Designing a nanobody against ribosomal protein bL21

The target is large ribosomal subunit protein bL21 from Pectobacterium carotovorum subsp. carotovorum.

Target sequence: MYAVFQSGGKQHRVSEGQTVRLEKLDIATGEAVEFDQVLMVANGEEIKIGVPFVDGGKIKAEVVAHGRGEKVKIVKFRRRKHYRKQAGHRQWFTDVKITGISA

Starting nanobody, numbered sequentially along the chain: EVQLVESGGGLVQPGGSLRLSCAASGRIDDRDPMGWFRQAPGKGRELVASIWSSISFTYYPDSVEGRFTISRDNAKRMVYLQMNSLRAEDTAVYYCAAFERISPGTVKSYWGQGTQVTVSS

Modelled complex:
Amino acid sequence: MYAVFQSGGKQHRVSEGQTVRLEKLDIATGEAVEFDQVLMVANGEEIKIGVPFVDGGKIKAEVVAHGRGEKVKIVKFRRRKHYRKQAGHRQWFTDVKITGISA
Amino acid sequence: EVQLVESGGGLVQPGGSLRLSCAASGRIDDRDPMGWFRQAPGKGRELVASIWSSISFTYYPDSVEGRFTISRDNAKRMVYLQMNSLRAEDTAVYYCAAFERISPGTVKSYWGQGTQVTVSS
Repeated sequence: MYAVFQSGGKQHRVSEGQTVRLEKLDIATGEAVEFDQVLMVANGEEIKIGVPFVDGGKIKAEVVAHGRGEKVKIVKFRRRKHYRKQAGHRQWFTDVKITGISA
Repeated sequence: EVQLVESGGGLVQPGGSLRLSCAASGRIDDRDPMGWFRQAPGKGRELVASIWSSISFTYYPDSVEGRFTISRDNAKRMVYLQMNSLRAEDTAVYYCAAFERISPGTVKSYWGQGTQVTVSS
């Protein structure tokens, strides 16, 4: 059983037990969270298509971590900007563990 | 009433390509999702591509990802499925589908008659 849901303007395909990295959520580590912008739910051959969201679709999860994206790939700029943080240049993320999918 | 008519199916060799077309008529909201499904003999109908134009999102199962591309031309009321690198297991009747929310909790699906795709050496 898997679902596709939207969070932070991005879509994620998930199954129960999976950890997924999302746009930052203002929810403390260890807290439960639910998502209701579910685009589809697949359970074997049964597929529910949202228009755009599946009515009654829910993804249950637990916040496991928050962090900031690494400042990678700018090797040519590392000497000048390696540890100089630039506000708004790196994106904050929230990792959640999927604990349930229902629809 | 929505009517969907598929075309473009046929016989193709493994590794070949086909492009399916679906002409939509009747009252269809450009924001409502559409998709392509397929059914091989003796098997259930399975999703191969879906498109939510309202959020610029397309979905493919692993079996076809990277090989199939869905696209939609709302001005022409057409939906397409570009199928590349075809394999024998892609042999099926392919159906265009549209989905309309008619009330909270209720989605009506519309289906075309299907177009046969046969991949055979």

All structures and binding effects here are computed, not measured.

Q: The binder's F99, in CDR3, rests against target I49. If F99W were made, would predicted binding suffer?

A: No, it is predicted to improve, and F99W enters the running best. W99 meets the same I49, and its broader ring probably covers that hydrophobic side chain more fully.

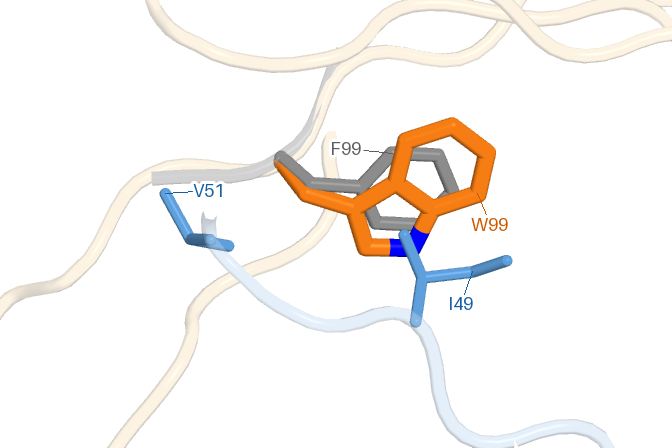
F99W beside target I49 and V51, with the old side chain gray, the new one orange and target residues blue. Dashes in these pictures mark polar contacts in a single prediction; the text counts only contacts that most of the models share.

Q: The binder's S54, in CDR2, only grazes target P52. Is S54Y worth synthesizing for tighter binding?

A: No, it is predicted to bind far worse. Y54 lies against P52 and binder G44 gains a backbone hydrogen bond to target E45, but binder W52 loses its own contact with P52. The new ring may disturb a more valuable neighbor.

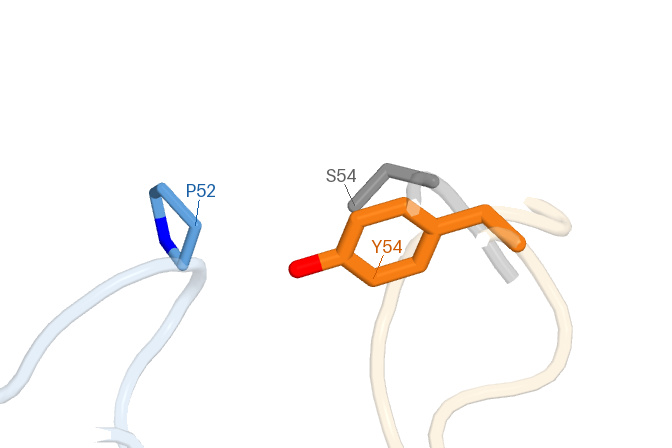
S54Y beside target P52.

Q: Binder F57, in CDR2, sits on target V4, Q11 and L39, while S54 and P104 brush target P52 and D55, respectively. Had S54A, F57W and P104L been made together, would the binder hold more firmly?

A: No, less firmly in the model. W57 keeps all three partners and adds a hydrogen bond to Q11, A54 has no steady contact, and L104 still only brushes D55. These contacts do not explain the decline.

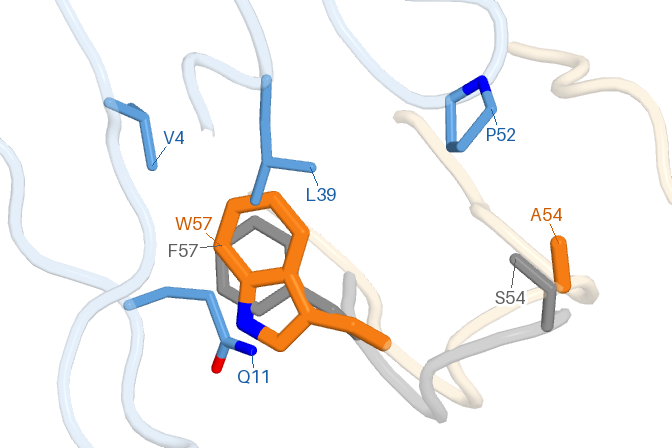
F57W and S54A with target V4, Q11, L39 and P52.

Q: In CDR2, binder W52 touches target L39, M40, I49 and P52 and hydrogen-bonds to the G50 backbone, while I55 leans on L39. Binder W99 covers I49. Would binding suffer with W52L, I55T and W99F?

A: Yes, the prediction is far worse, with no reliable placement of the binder. All three edits shrink hydrophobic side chains, and leucine lacks tryptophan's hydrogen-bond donor, but their effects cannot be separated.

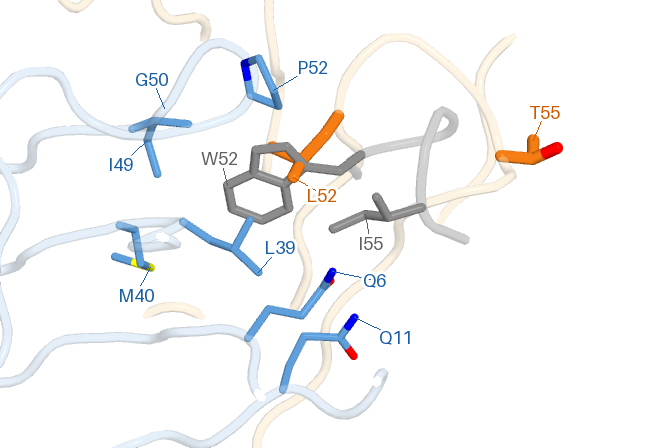
W52L and I55T with target residues including L39, M40, I49, G50 and P52.

Q: Binder S54 still just skims target P52. Is S54N worth making?

A: No, predicted binding is worse. N54 finds no steady partner, and binder W52 again loses its packing against P52. As with tyrosine, a larger side chain here may unsettle the tryptophan.

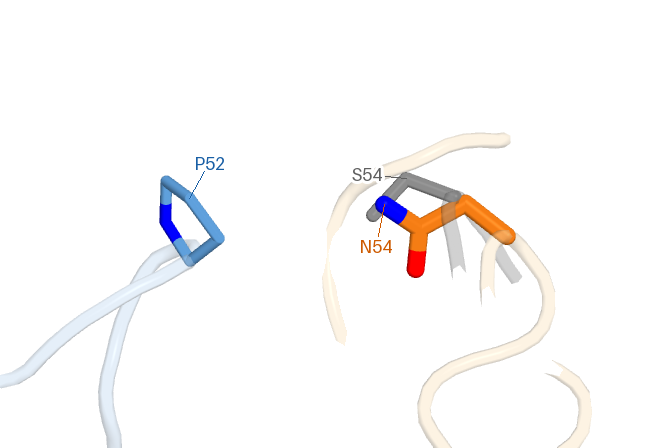
S54N beside target P52.

Q: Binder Y59, in CDR2, contacts target Y2, V4, R13 and M40, with hydrogen bonds to Y2 and R13. Would Y59F give a firmer hold?

A: Yes, a firmer one in the model, and Y59F joins the running best. F59 gives up both hydrogen bonds but keeps all four packing partners, and binder G44 gains a backbone hydrogen bond to target E45. The ring seems to be what matters, and the hydroxyl may not repay the cost of leaving water.

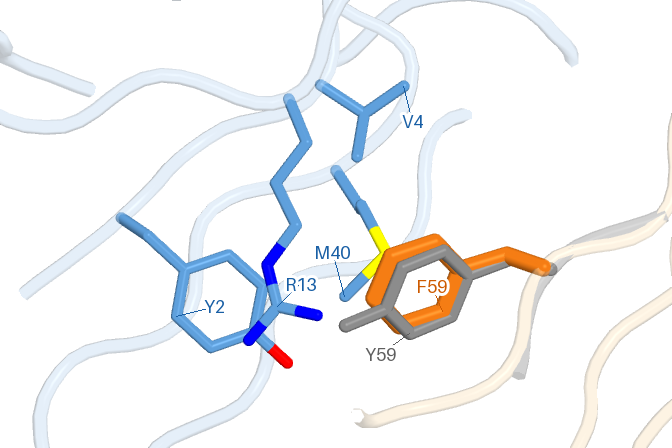
Y59F with target Y2, V4, R13 and M40.

Q: Binder P33, in CDR1, touches target I49 and V51, S54 now has no steady contact, and V107, in CDR3, meets V51. Would P33S, S54T and V107I together hurt binding?

A: No, predicted binding improves, and all three enter the running best. S33 trades packing for a hydrogen bond to the target G50 backbone, I107 reaches both G50 and V51, and T54 has no steady partner. Binder W52 gains a hydrogen bond to the P52 backbone, and T106 replaces G105 in bonding to target D55. The binder's D32 and G44 lose their contacts with V51 and E45. A closer fit along this target loop is plausible, though no single edit can be credited.

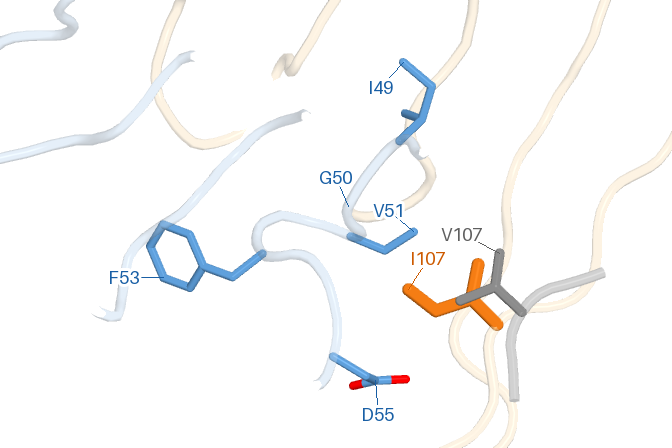
V107I with target I49, G50, V51, F53 and D55.

Q: Binder S33 bonds to the target G50 backbone, F59 lies on Y2, V4, R13 and M40, and I107 covers G50 and V51. Is a candidate with S33Y, F59E and I107V worth synthesizing?

A: No, it is expected to bind far worse. E59 forms a salt bridge with R13 but packs only against V4. Y33 swaps the hydrogen bond for contact with I49, and V107 reaches only V51. Binder Y60 gains a backbone bond to R13, while W52 loses I49 and P52. The new polar contacts apparently cannot offset so much lost packing.

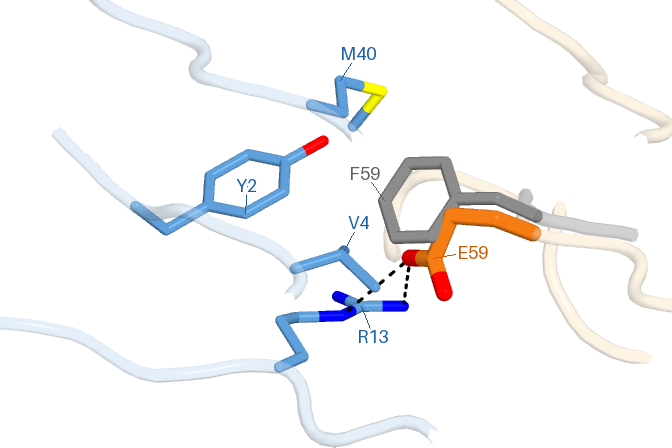
F59E with target Y2, V4, R13 and M40.

Q: Binder I55 touches target L39, F57 touches V4, Q11 and L39, and I107 touches G50 and V51. Had I55Y, F57Y and I107L been made, would the hold be firmer?

A: No, it is predicted to be far weaker, and no dependable binding arrangement emerges. Added bulk and hydroxyls near L39 may fit poorly, as may leucine's different branching, but the cause is unresolved.

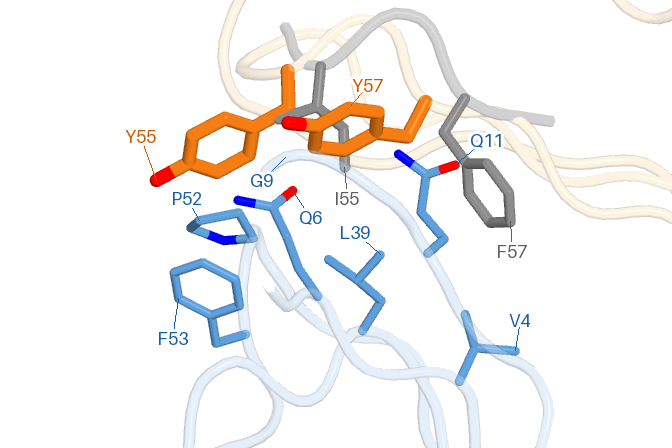
F57Y and I55Y with target residues including V4, Q11 and L39.

Q: If F57A removed the binder ring lying on target V4, Q11 and L39, would binding suffer?

A: Yes, it is predicted to weaken. A57 keeps only Q11. Binder I107 also loses target G50, and the backbone bond to D55 shifts from T106 to G105. A methyl group is probably too small to cover V4 and L39.

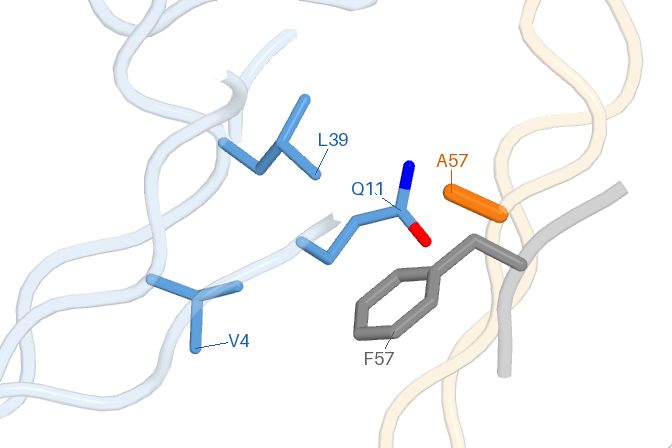
F57A with target V4, Q11 and L39.

Q: Binder W52 spans target L39, M40, I49 and P52 and bonds to the backbones of G50 and P52. Is W52H worth making for tighter binding?

A: No, computed binding is far worse. H52 retains only L39, and the binder's framework L47 loses target M40, although Y60 gains a backbone bond to R13. The smaller, more polar ring seemingly cannot both fill this hydrophobic patch and reach the backbone.

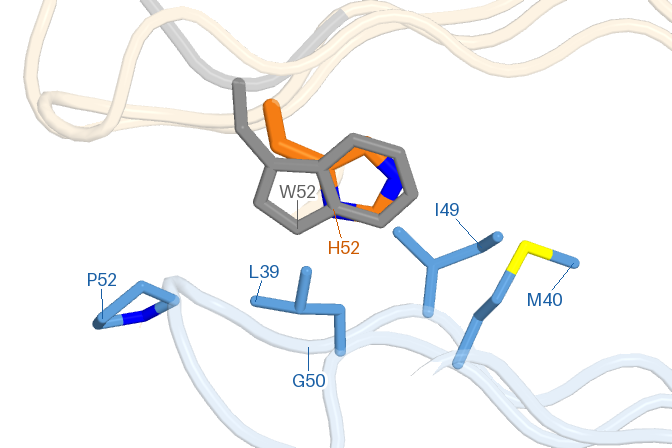
W52H with target L39, M40, I49, G50 and P52.

Q: Binder S33 bonds to target G50, W99 rests on I49, and I107 rests on G50 and V51. Would S33D, W99Y and I107R together hold the target more firmly?

A: No, far less firmly by prediction, and the model finds no convincing complex. Two charges beside a largely nonpolar stretch could be costly, as could the smaller ring at 99.

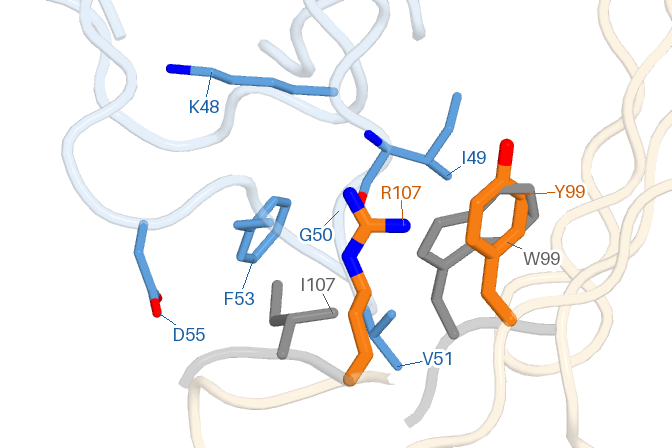
I107R and W99Y with target residues including I49, G50, V51 and D55.

Q: Binder R101, in CDR3, lies against target V51, hydrogen-bonds to the V51 and F53 backbones, and forms a salt bridge with D55. Would R101D hurt binding?

A: Yes, the predicted result is worse. D101 keeps only the V51 packing, and binder I107 loses target G50. Aspartate cannot donate hydrogen bonds to backbone carbonyls, and its charge probably repels D55.

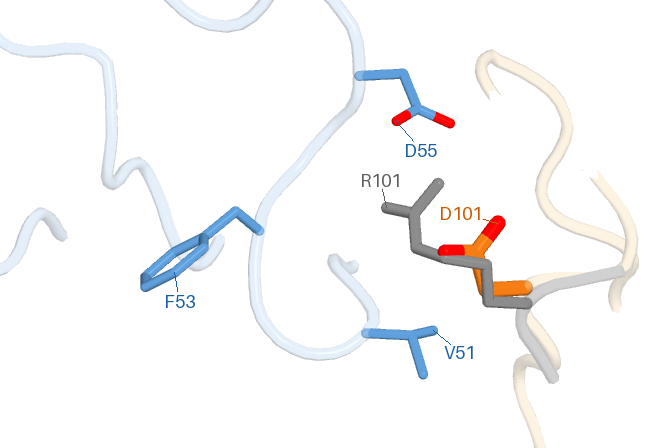
R101D with target V51, F53 and D55.

Q: Binder R101 engages target V51, F53 and D55, G105 grazes D55, and I107 covers G50 and V51. Is combining R101Q, G105N and I107K worthwhile?

A: No, predicted binding is far worse. Q101 keeps only V51 packing, N105 still grazes D55, and binder T106 loses its bond to D55. K107 retains its packing while adding a D55 salt bridge and a bond to the F53 backbone. Supplying these from another position evidently does not rescue this combination.

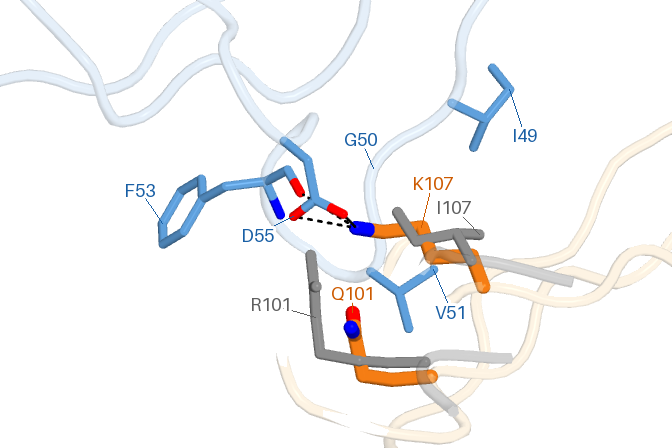
I107K and R101Q with target I49, G50, V51, F53 and D55.

Q: Binder S33 hydrogen-bonds to the target G50 backbone. Had S33V been made, would the hold be firmer?

A: No, about as firm in the model, so the running best keeps serine. V33 exchanges the hydrogen bond for packing against I49 and V51, and the two appear to be of similar value.

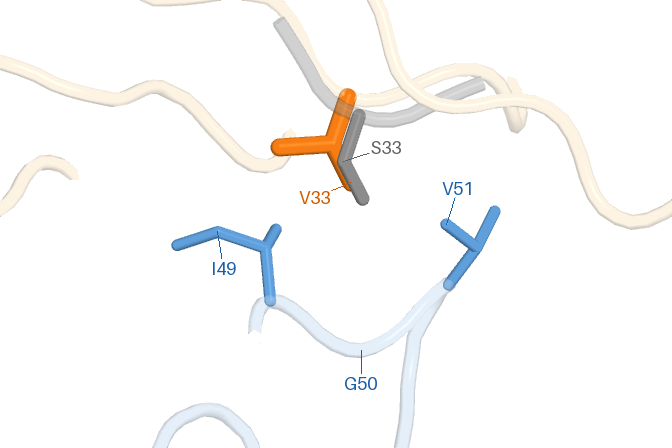
S33V with target I49, G50 and V51.

Q: Binder F59 covers target Y2, V4, R13 and M40. If F59V were made, would binding suffer?

A: Yes, it is predicted to weaken. V59 reaches only M40, although binder Y60 gains a backbone bond to R13. Being hydrophobic seems insufficient here without a ring's reach.

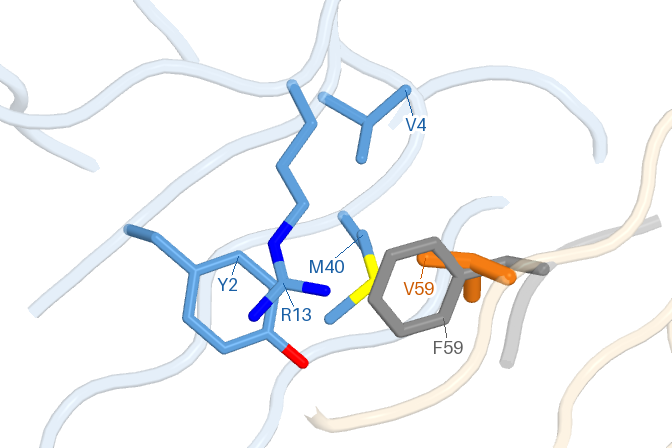
F59V with target Y2, V4, R13 and M40.

Q: Binder W52 contacts target L39, M40, I49, G50 and P52, E100 in CDR3 skims V51, and I107 meets G50 and V51. Is a candidate with W52Y, E100T and I107F worth synthesizing?

A: No, the prediction is far worse and yields no trustworthy binding geometry. Losing the tryptophan is a likely contributor, given the W52H result, but the other two edits may share the blame.

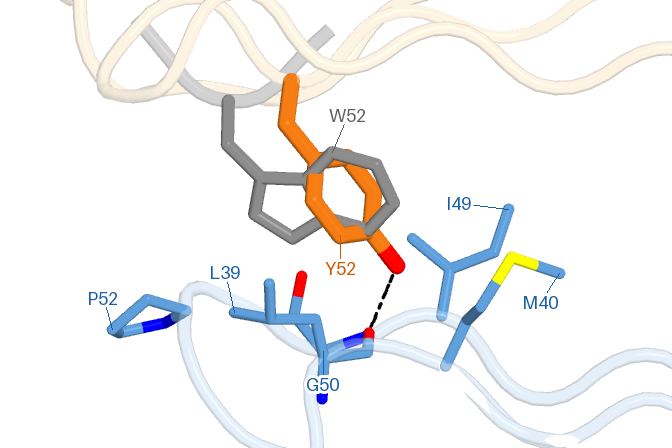
W52Y with target L39, M40, I49, G50 and P52.

Q: Binder T106, in CDR3, hydrogen-bonds through its backbone to target D55. Would T106Y give a firmer hold?

A: No, predicted binding is about the same, and threonine stays. Y106 makes the same backbone bond, which probably depends little on the side chain.

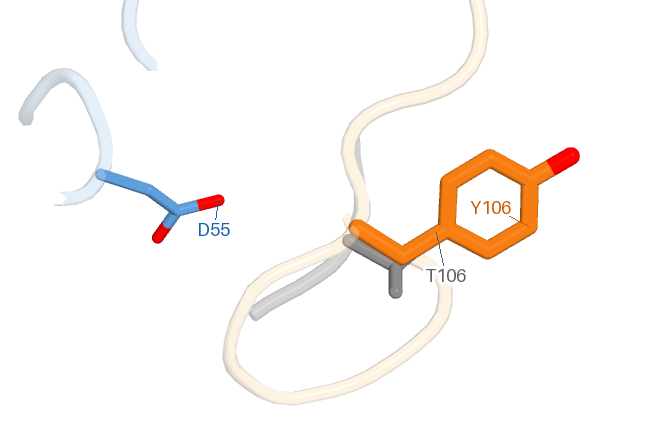
T106Y beside target D55.

The overall best carries P33S, S54T, Y59F, F99W and V107I. It is predicted to bind far better than the starting nanobody, with a confidently modelled interface.

Final sequence: EVQLVESGGGLVQPGGSLRLSCAASGRIDDRDSMGWFRQAPGKGRELVASIWSTISFTFYPDSVEGRFTISRDNAKRMVYLQMNSLRAEDTAVYYCAAWERISPGTIKSYWGQGTQVTVSS

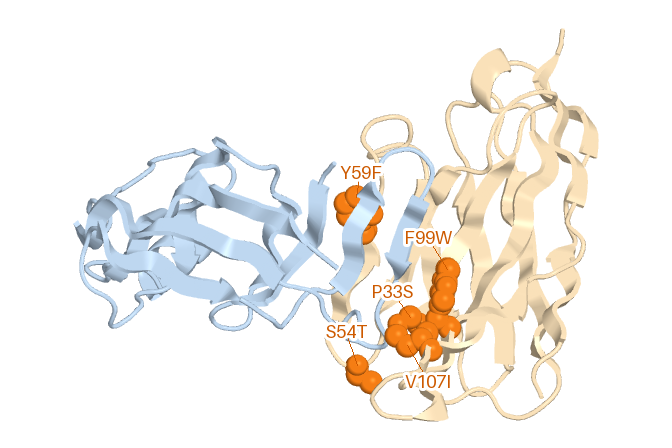
The final complex, with the target pale blue, the binder pale orange and side chains that differ from the start as orange spheres.

The predictions favor broad hydrophobic coverage of this target's strands. On the binder, that means tryptophan at 52 to span target L39, M40, I49 and P52 while bonding to the loop backbone, phenylalanine at 57 and 59 over the surface around V4, and tryptophan at 99 against I49. Binder I55, L47 and F37 add contacts with target L39, M40 and I47, respectively, though none is tested alone.

Along the target loop from G50 to D55, the predictions favor arginine at binder position 101, and the best design has isoleucine at 107. Binder D62 supplies another salt bridge, to target R13. Position 33 accepts serine or valine, and 106 accepts threonine or tyrosine. The models disfavor shrinking the rings at 52, 57 or 59, placing tyrosine or asparagine at 54, and reversing the charge at 101. An added hydrogen bond or salt bridge is no assurance of better predicted binding, especially when packing is lost.